Q: The target is a DUF2513 domain-containing protein from Neisseriales, possibly just one domain of it: MTRNETLIFRTLRLLQTMHIQYLDERKLFLALSRESGGEYSAADVHEHLVYMQQNGLLKPVRTADNHTAYALDWGGYDYLDAS

The starting binder is a nanobody of 126 residues: QVQLVETGGGLVQPGGSLRLSCTASGFTVSDHLMNWVRQAPGKGLEWLSGINPREGKLYYADSVKGRFTISRDNAKNTLYLQMNSLQPDDTAVYFCAKEDVDEDGYYYSADDDVYWGQGTQVTVSS

This is the structural model for those sequences.
């Protein structure tokens, strides 16, 4: 995977600024698309979400309807503070 | 019972135009963020366009800006995508999608779902 720092930043900032603390991958893809003019494919978003989860930027959350969503983890807050 | 039905697809020659329709039931189109997405054979989803609730701020993917136009008809509770200058790479199944966000694009609830229809096939070929 080619690491896209802008995509990582946008994802983390989006989750930081929401009224709610987590979003599933479908909602993240649509929101990132609107912000970026469709710059990122669904595959790029998926690969980066997996990367961010594996590296402590995001943590998985199960929703009431049994979908996987993502919330900021400690590494995600640290990333945003360093930016 | 949210339901979205996409229509208007078909076979068109390169350079041609089509208008897709997305008729909604179970909710009012103008109260929600509505999107068009597509999926080409063997590829993942591609977001194309969106329209915000009420005032209707418009969003377009850079790849379709100038060729595609999103609109809605609140009297018919229907979302549209006007597609001009179609090329073979536009061949895909096209879906409309409903989200629950405010006018600024923020989600009201983490548990709100994203709904879409079954799609309509657009084929651009000589």
């Amino acid at each position: 995977m080619t690491r896209n720092e802008t995509l990582i930043f946008r994802t983390l900032r989006l989750l930081q600024t929401m009224h709610i603390q987590y979003l599933d991958e479908r909602k993240l893809f649509l929101a990132l698309s609107r912000e970026s003019g469709g710059e990122y494919s669904a595959a790029d978003v998926h690969e980066h979400l997996v990367y961010m989860q594996q590296n402590g930027l995001l943590k998985p959350v199960r929703t009431a309807d049994n979908h996987t969503a993502y919330a900021l983890d400690w590494g995600g807050y640290d990333y945003l503070d360093a930016s | 019972q949210v339901q979205l039905v996409e229509t208007g697809g078909g076979l068109v020659q390169p350079g041609g135009s089509l208008r897709l329709s997305c008729t909604a039931s179970g909710f009012t189109v103008s109260d929600h963020l509505m999107n068009w997405v597509r999926q080409a054979p063997g590829k993942g989803l591609e977001w194309l366009s969106g329209i915000n609730p009420r005032e209707g701020k418009l969003y377009y993917a850079d790849s379709v800006k100038g060729r595609f136009t999103i609109s809605r008809d609140n009297a018919k509770n229907t979302l549209y995508l006007q597609m001009n200058s179609l090329q073979p790479d536009d061949t895909a199944v096209y879906f409309c999608a409903k989200e629950d966000v405010d006018e600024d694009g923020y989600y009201y609830s983490a548990d709100d779902d994203v709904y879409w229809g079954q799609g309509t096939q657009v084929t651009v070929s000589s």

How does it sit on the target?

A: Mostly through its CDR3 loop. Numbering each chain sequentially, with no antibody scheme, binder Y106 and Y107 lie against a patch around target M18, and several later loop residues gather at target K27. Binder E99 forms a salt bridge with target R34, which binder L33, W47 and Y59 also touch. The structures and every effect on binding are computed predictions, not measurements.

Q: Call the best design so far the parent sequence. The first candidate carries Y59M and V114A. Y59 touches target R34, and V114 touches target K27 and L30. What do these mutations do to affinity?

A: Nothing meaningful; predicted affinity holds steady, and the parent sequence stays. M59 still meets target R34, and A114 makes a backbone hydrogen bond to target R26. Binder D113 loses its salt bridge to that arginine while binder W116 gains contact with it and target L30, so the changes may cancel.

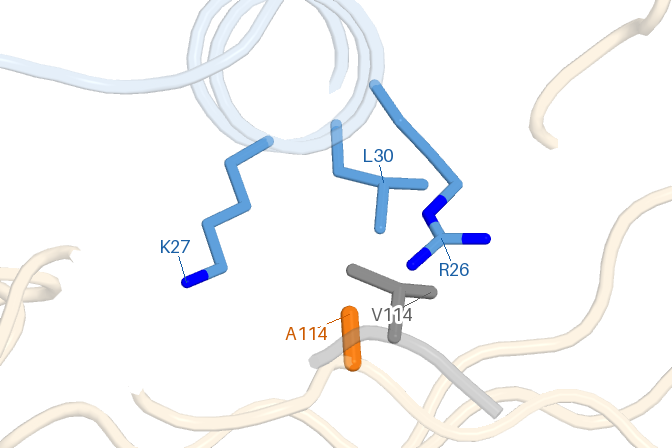
V114A beside target R26, K27 and L30, with the old side chain gray, the new one orange and target residues blue. In every panel, a dashed line is a polar contact in that particular model; the description keeps to bonds found in a majority of the models.

Q: In CDR3, S109 and A110 both make backbone hydrogen bonds to target K27, and A110 rests on target Y22. Do S109N and A110P together weaken the interaction?

A: No, the predicted interaction tightens, and both carry forward. P110 stays on target Y22 and N109 only grazes target K27, with neither hydrogen bond evident in this model. Proline may stiffen the loop in a useful shape, but the two mutations' effects can't be separated.

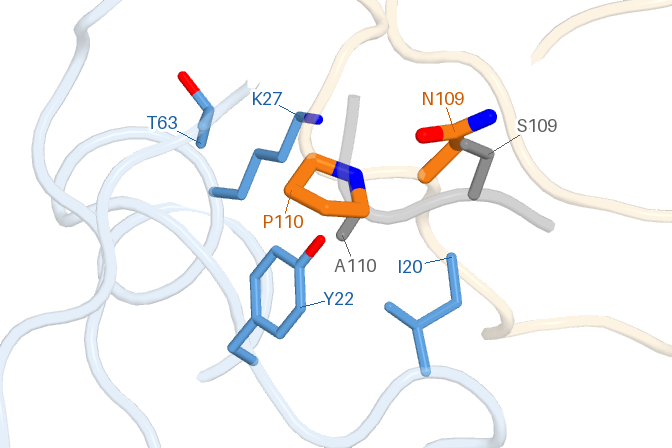
S109N and A110P with target I20, Y22, K27 and T63.

Q: Nearby Y108 has no consistent contact with the target. Judge the Y108I candidate: does binding drop?

A: No, it is predicted to hold steady, and the mutation is left behind. Isoleucine finds no lasting partner either, though binder V114 picks up contact with target L30. The aromatic ring here seems dispensable.

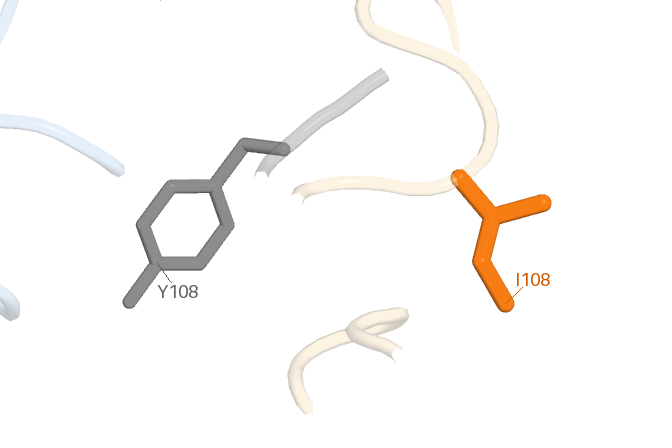
Y108I, with the old binder laid onto the new pose and no target residue close enough to draw.

Q: D113 in CDR3 forms a salt bridge with target R26. True or false: D113E would outperform the parent sequence.

A: True, it is predicted to, and it joins the parent sequence. The contacts don't explain why: the longer acid loses the salt bridge and sits near target D65, another negative charge. Binder V114 gains contact with target L30, but that also happens with Y108I, to no benefit.

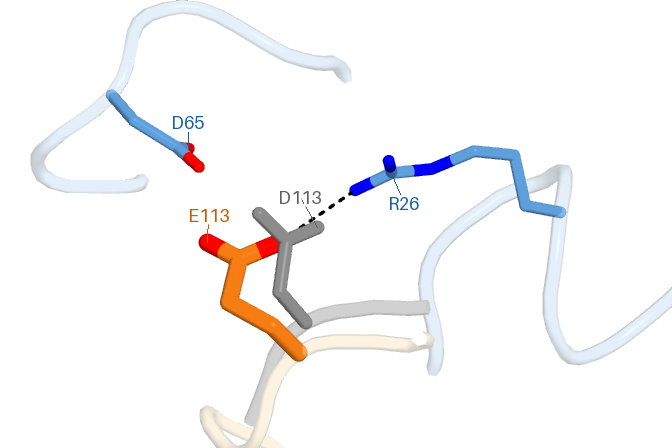
D113E with target R26 and D65.

Q: Y107 in CDR3 lies against target M18, L23 and K27. Does binding get worse or better with Y107D?

A: Worse, by the prediction, so tyrosine stays. Aspartate merely brushes target H19 and I20, and binder Y106, P110 and D111 each lose an interaction. A small charged group probably can't replace a broad ring on this largely nonpolar patch.

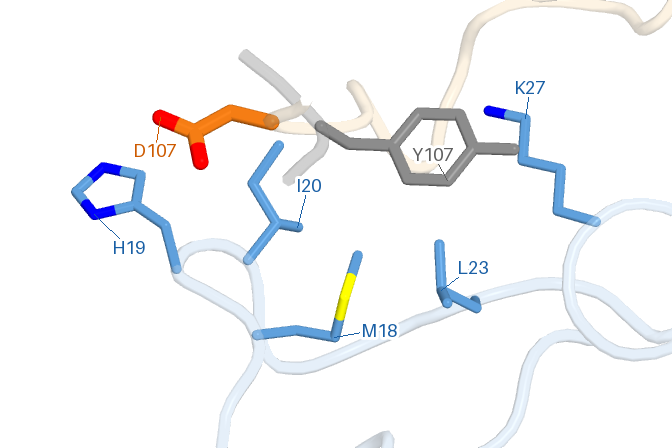
Y107D with target M18, H19, I20, L23 and K27.

Q: Its neighbor Y106 touches target T17 and M18. Does Y106A render the binder less effective?

A: No, it is modelled as equally effective, and the parent sequence is unchanged. Alanine hardly reaches target M18, which suggests that this tyrosine's packing adds little.

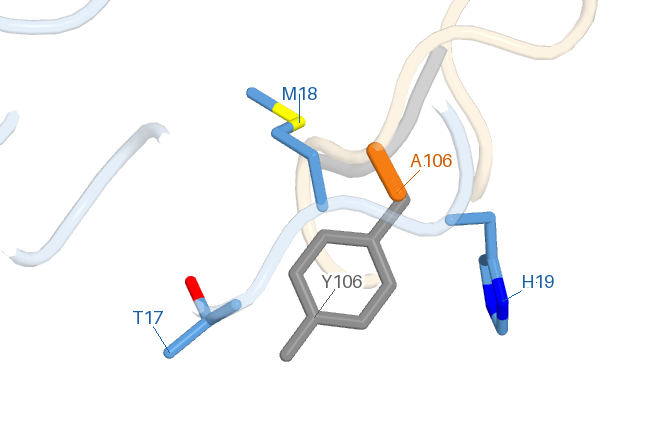
Y106A with target T17, M18 and H19.

Q: E99 in CDR3 touches target L30 and pairs with target R34, while E113 sits near target D65. What do E99T and E113R together do to affinity?

A: They lower the predicted affinity, and neither is kept. T99 only skims target L30, and R113 scarcely reaches target D65. Target R34 loses the salt bridge and a hydrogen bond from binder N35, gaining one from binder N52. The lost charge pair is a plausible cause, though either mutation could contribute.

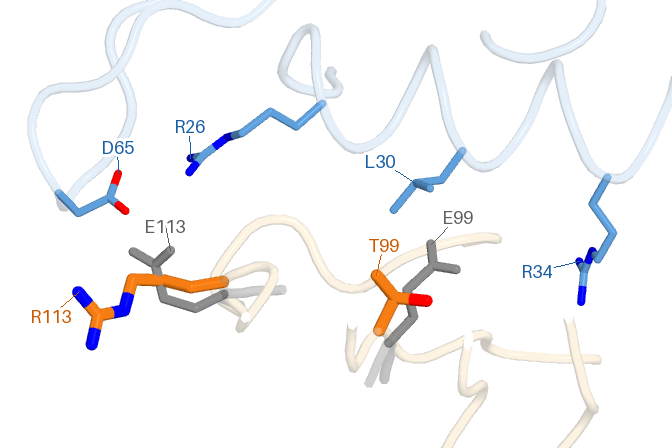
E99T and E113R with target R26, L30, R34 and D65.

Q: Another candidate combines E99Q, at that same salt bridge, with Y107D, at the ring on target M18, L23 and K27. Does it weaken the interaction?

A: Yes, the modelled interaction weakens, so the parent sequence stands. Q99 keeps target L30 but has no charge to pair with target R34, which also loses binder L33 and N35. D107 forms a salt bridge with target K27, apparently too little compensation. Since Y107D is unfavorable alone, glutamine's share is unclear.

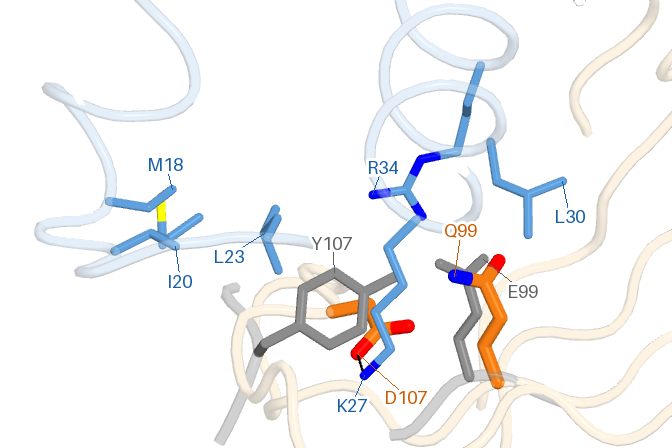
E99Q and Y107D with target M18, L23, K27, L30 and R34.

Q: Judge E99W alone, again replacing the glutamate on target L30 and R34: does binding drop?

A: Yes, predicted binding drops sharply, and E99 stays. Tryptophan spreads over target L23, K27 and L30, but the salt bridge and binder N35's hydrogen bond to target R34 vanish, and binder Y107 loses target K27. Extra nonpolar surface seems a poor trade for that polar network.

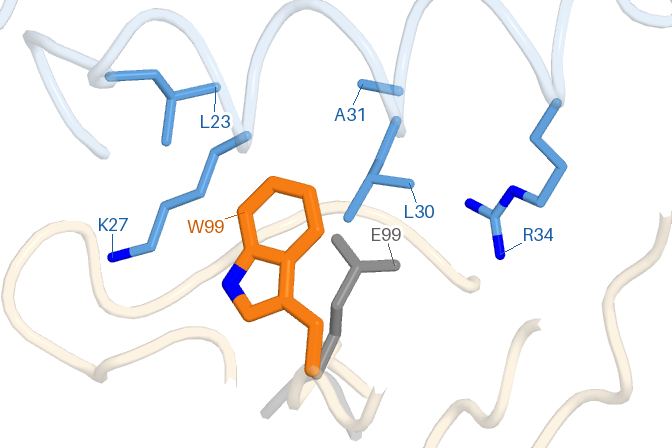
E99W with target L23, K27, L30, A31 and R34.

Q: True or false: E99Y, replacing the same partner of target L30 and R34, would outperform the parent sequence.

A: False, it is predicted to underperform by a wide margin and is set aside. Tyrosine touches target K27 and L30, but the same two links to target R34 go, and binder Y107 loses target L23 and K27. A large ring here probably crowds Y107 as well as removing the charge.

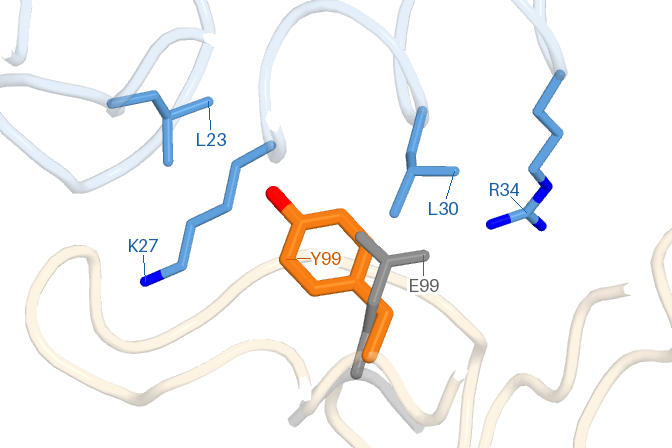
E99Y with target L23, K27, L30 and R34.

Q: L33 in CDR1 leans on target R34, the arginine that E99 pairs with. Does binding get worse or better with L33K plus E99A?

A: Far worse, in the prediction, and neither carries forward. K33 still touches target R34, placing two positive charges together, while A99 has no salt bridge and hardly meets target L30. Binder Y106 and Y107 also lose packing. Repulsion may compound the loss of the acid, but L33K's own effect isn't isolated.

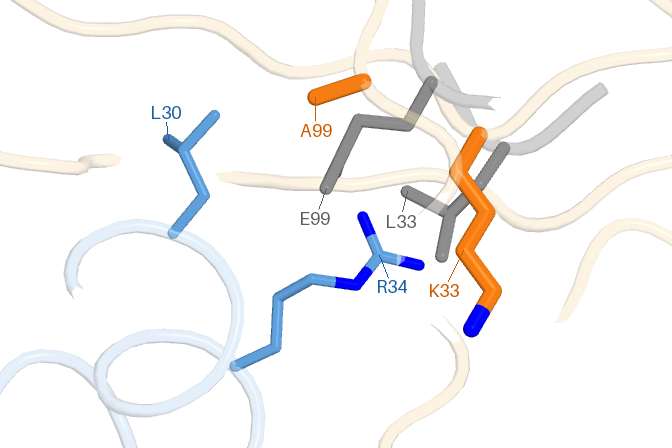
L33K and E99A with target L30 and R34.

Q: E113 sits close to the like-charged target D65. Does E113Y render the binder less effective?

A: No, it is expected to be equally effective, so E113 remains. Tyrosine just grazes target R26, while binder Y106 gains target H19 and binder D111 gains target A64. Position 113 apparently doesn't need a negative charge.

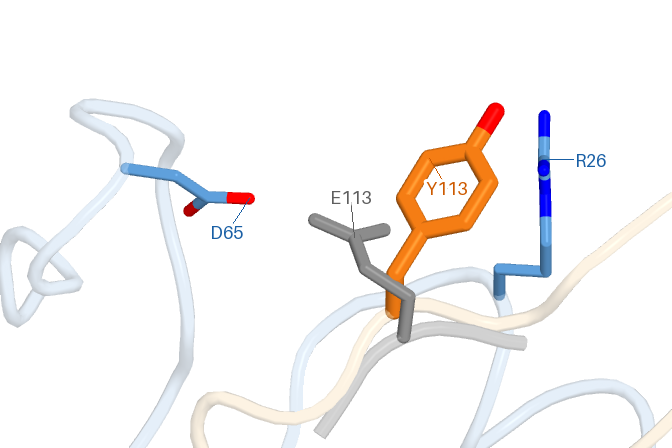
E113Y with target R26 and D65.

Q: Y106 touches target T17 and M18, and Y107 touches target M18, L23 and K27. What do Y106E and Y107S together do to affinity?

A: They lower the computed affinity, and both tyrosines stay. Neither new residue holds a contact with the target, although binder Y108 now meets target L23. Given the single mutations at these positions, losing Y107 is the likelier cause.

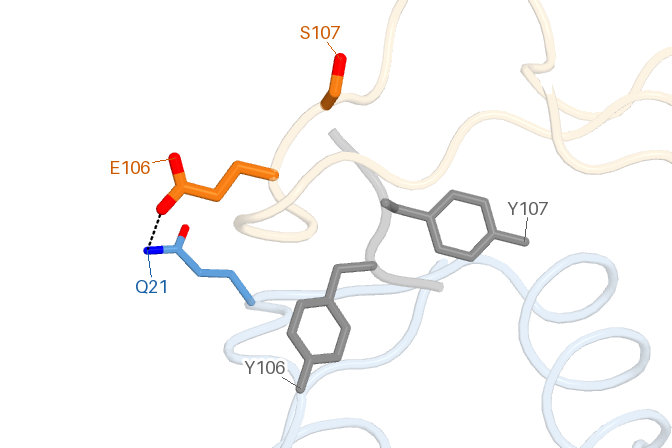
Y106E and Y107S near target Q21, with the old binder laid onto the new pose.

Q: D111 in CDR3 rests against target Y22 and hydrogen-bonds to it. Does D111L weaken the interaction?

A: Yes, it is predicted to, and it isn't kept. Leucine preserves the packing but not the hydrogen bond. New backbone bonds, from binder L45 to target A42 and binder N109 to target K27, don't make up the difference, so the polar link to target Y22 probably matters.

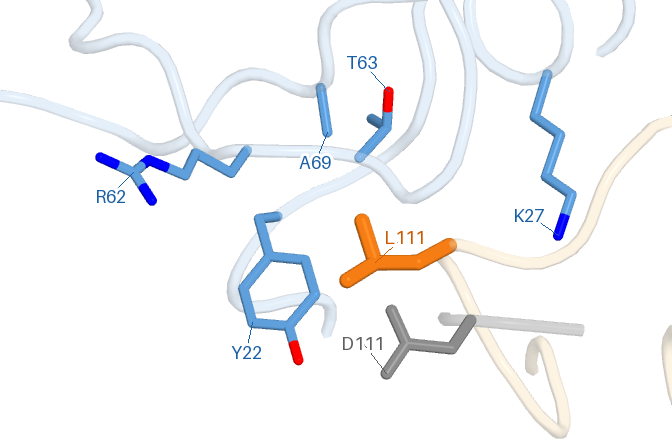
D111L with target Y22, K27, R62, T63 and A69.

Q: V29 in CDR1 makes no regular contact with the target. Judge the V29F candidate: does binding drop?

A: No, predicted binding climbs, and V29F enters the parent sequence. Phenylalanine makes no regular contact either, and the one gain is binder Y106 against target H19. The larger side chain might settle the binder's own loops, but the contacts don't establish a cause.

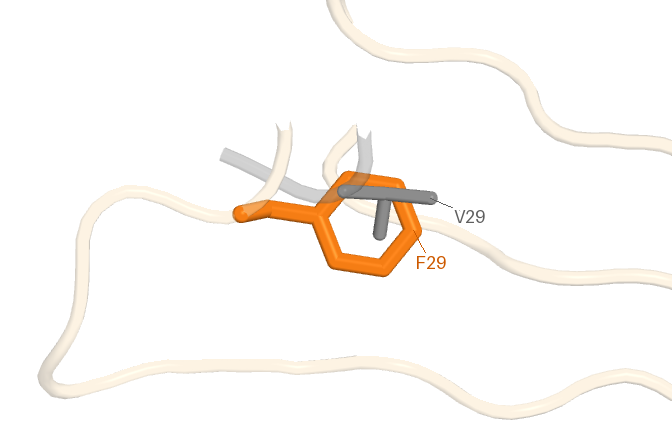
V29F, with no target residue close enough to draw.

Q: In this parent sequence, N109 makes a backbone hydrogen bond to target K27. True or false: N109D would outperform it.

A: False, the two are predicted to tie, and N109 stays. Aspartate makes only glancing contact with target K27 and forms no salt bridge. Simply placing an acid near that lysine seems to offer nothing.

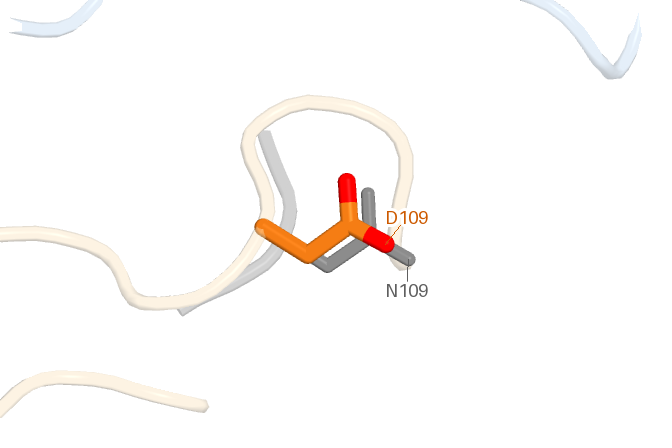
N109D, shown without any target residue.

Q: E99 engages target L30 and R34, and Y106 now lies on target M18 and H19. Does binding get worse or better with E99R plus Y106D?

A: Much worse, by the prediction, and both are dropped. The binder can't be placed reliably, so there are no new contacts to interpret. An arginine facing target R34 would plausibly be repelled, although Y106D may contribute too.

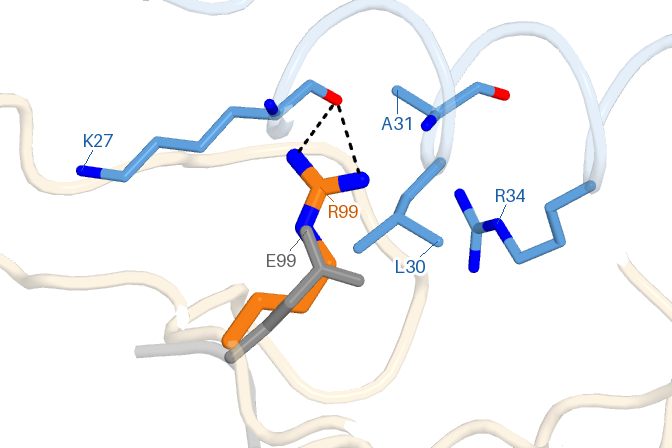
E99R with target K27, L30, A31 and R34.

Q: V114 in CDR3 now sits against target R26 and L30. Does V114L render the binder less effective?

A: Yes, it is modelled as less effective, so valine remains. Leucine touches the same two residues, leaving no lost contact to blame. The longer side chain may just fit the space less well.

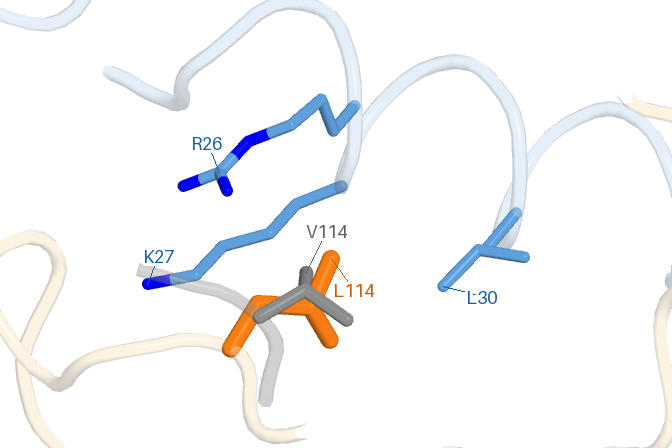
V114L with target R26, K27 and L30.

Q: G105 in CDR3 only brushes target M18, while V114 touches target R26 and L30. What do G105M and V114Y together do to affinity?

A: They greatly lower the predicted affinity, and neither is kept. The binder shifts on the target: M105 has no stable contact, and Y114 meets target R26 and K27 but leaves L30. Binder N35 loses its bond to target R34, and binder Y107 loses target L23 and K27. Too much bulk at 114 would agree with V114L, but replacing a flexible glycine could also distort the loop.

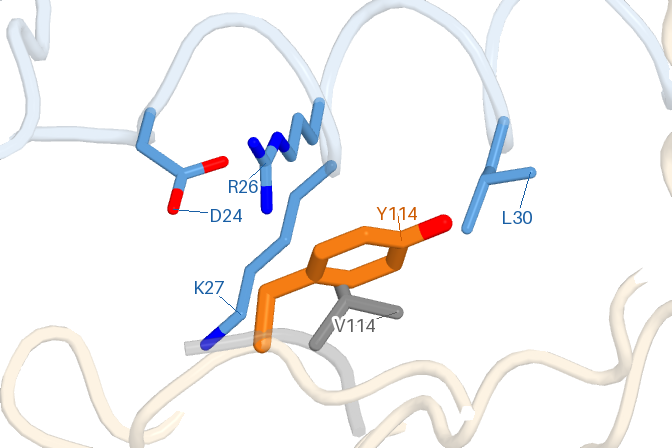
V114Y with target D24, R26, K27 and L30.

Q: Which design is best overall?

A: The one carrying V29F, S109N, A110P and D113E. It is predicted to bind far better than the starting design, with a confidently modelled interface. Its sequence is: QVQLVETGGGLVQPGGSLRLSCTASGFTFSDHLMNWVRQAPGKGLEWLSGINPREGKLYYADSVKGRFTISRDNAKNTLYLQMNSLQPDDTAVYFCAKEDVDEDGYYYNPDDEVYWGQGTQVTVSS

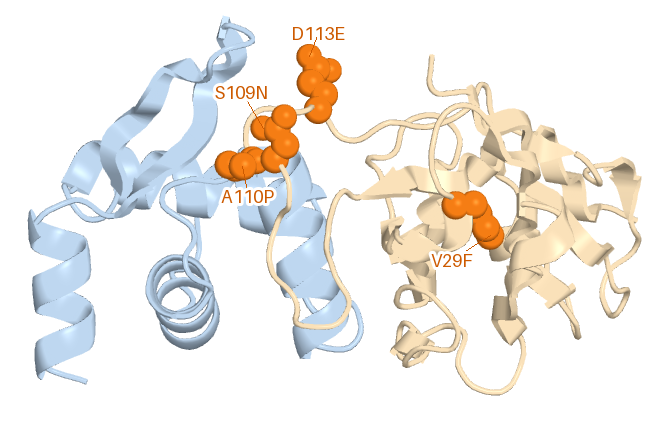
The whole final complex, with the target pale blue, the binder pale orange and the side chains that differ from the start as orange spheres.

Q: What does this target want from a binder?

A: The predictions favor glutamate at binder position 99, paired with target R34, with binder L33, N35, W47 and Y59 around that same arginine. Every candidate that replaces E99 fares worse. They also favor tyrosine at 107 over target I20, L23 and K27, a hydrogen-bonding aspartate at 111 for target Y22, and a compact residue such as valine at 114 against target R26 and L30.

Asparagine and proline together at 109 and 110, glutamate over aspartate at 113, and phenylalanine at 29 are favored too, perhaps through loop shape, since their contacts explain little. Binder positions 106, 108, 109 and 113 each tolerate at least one other side chain. The predictions argue against large rings at 99, positive charges facing target R34, small polar residues at 107, leucine at 111 and extra bulk at 114.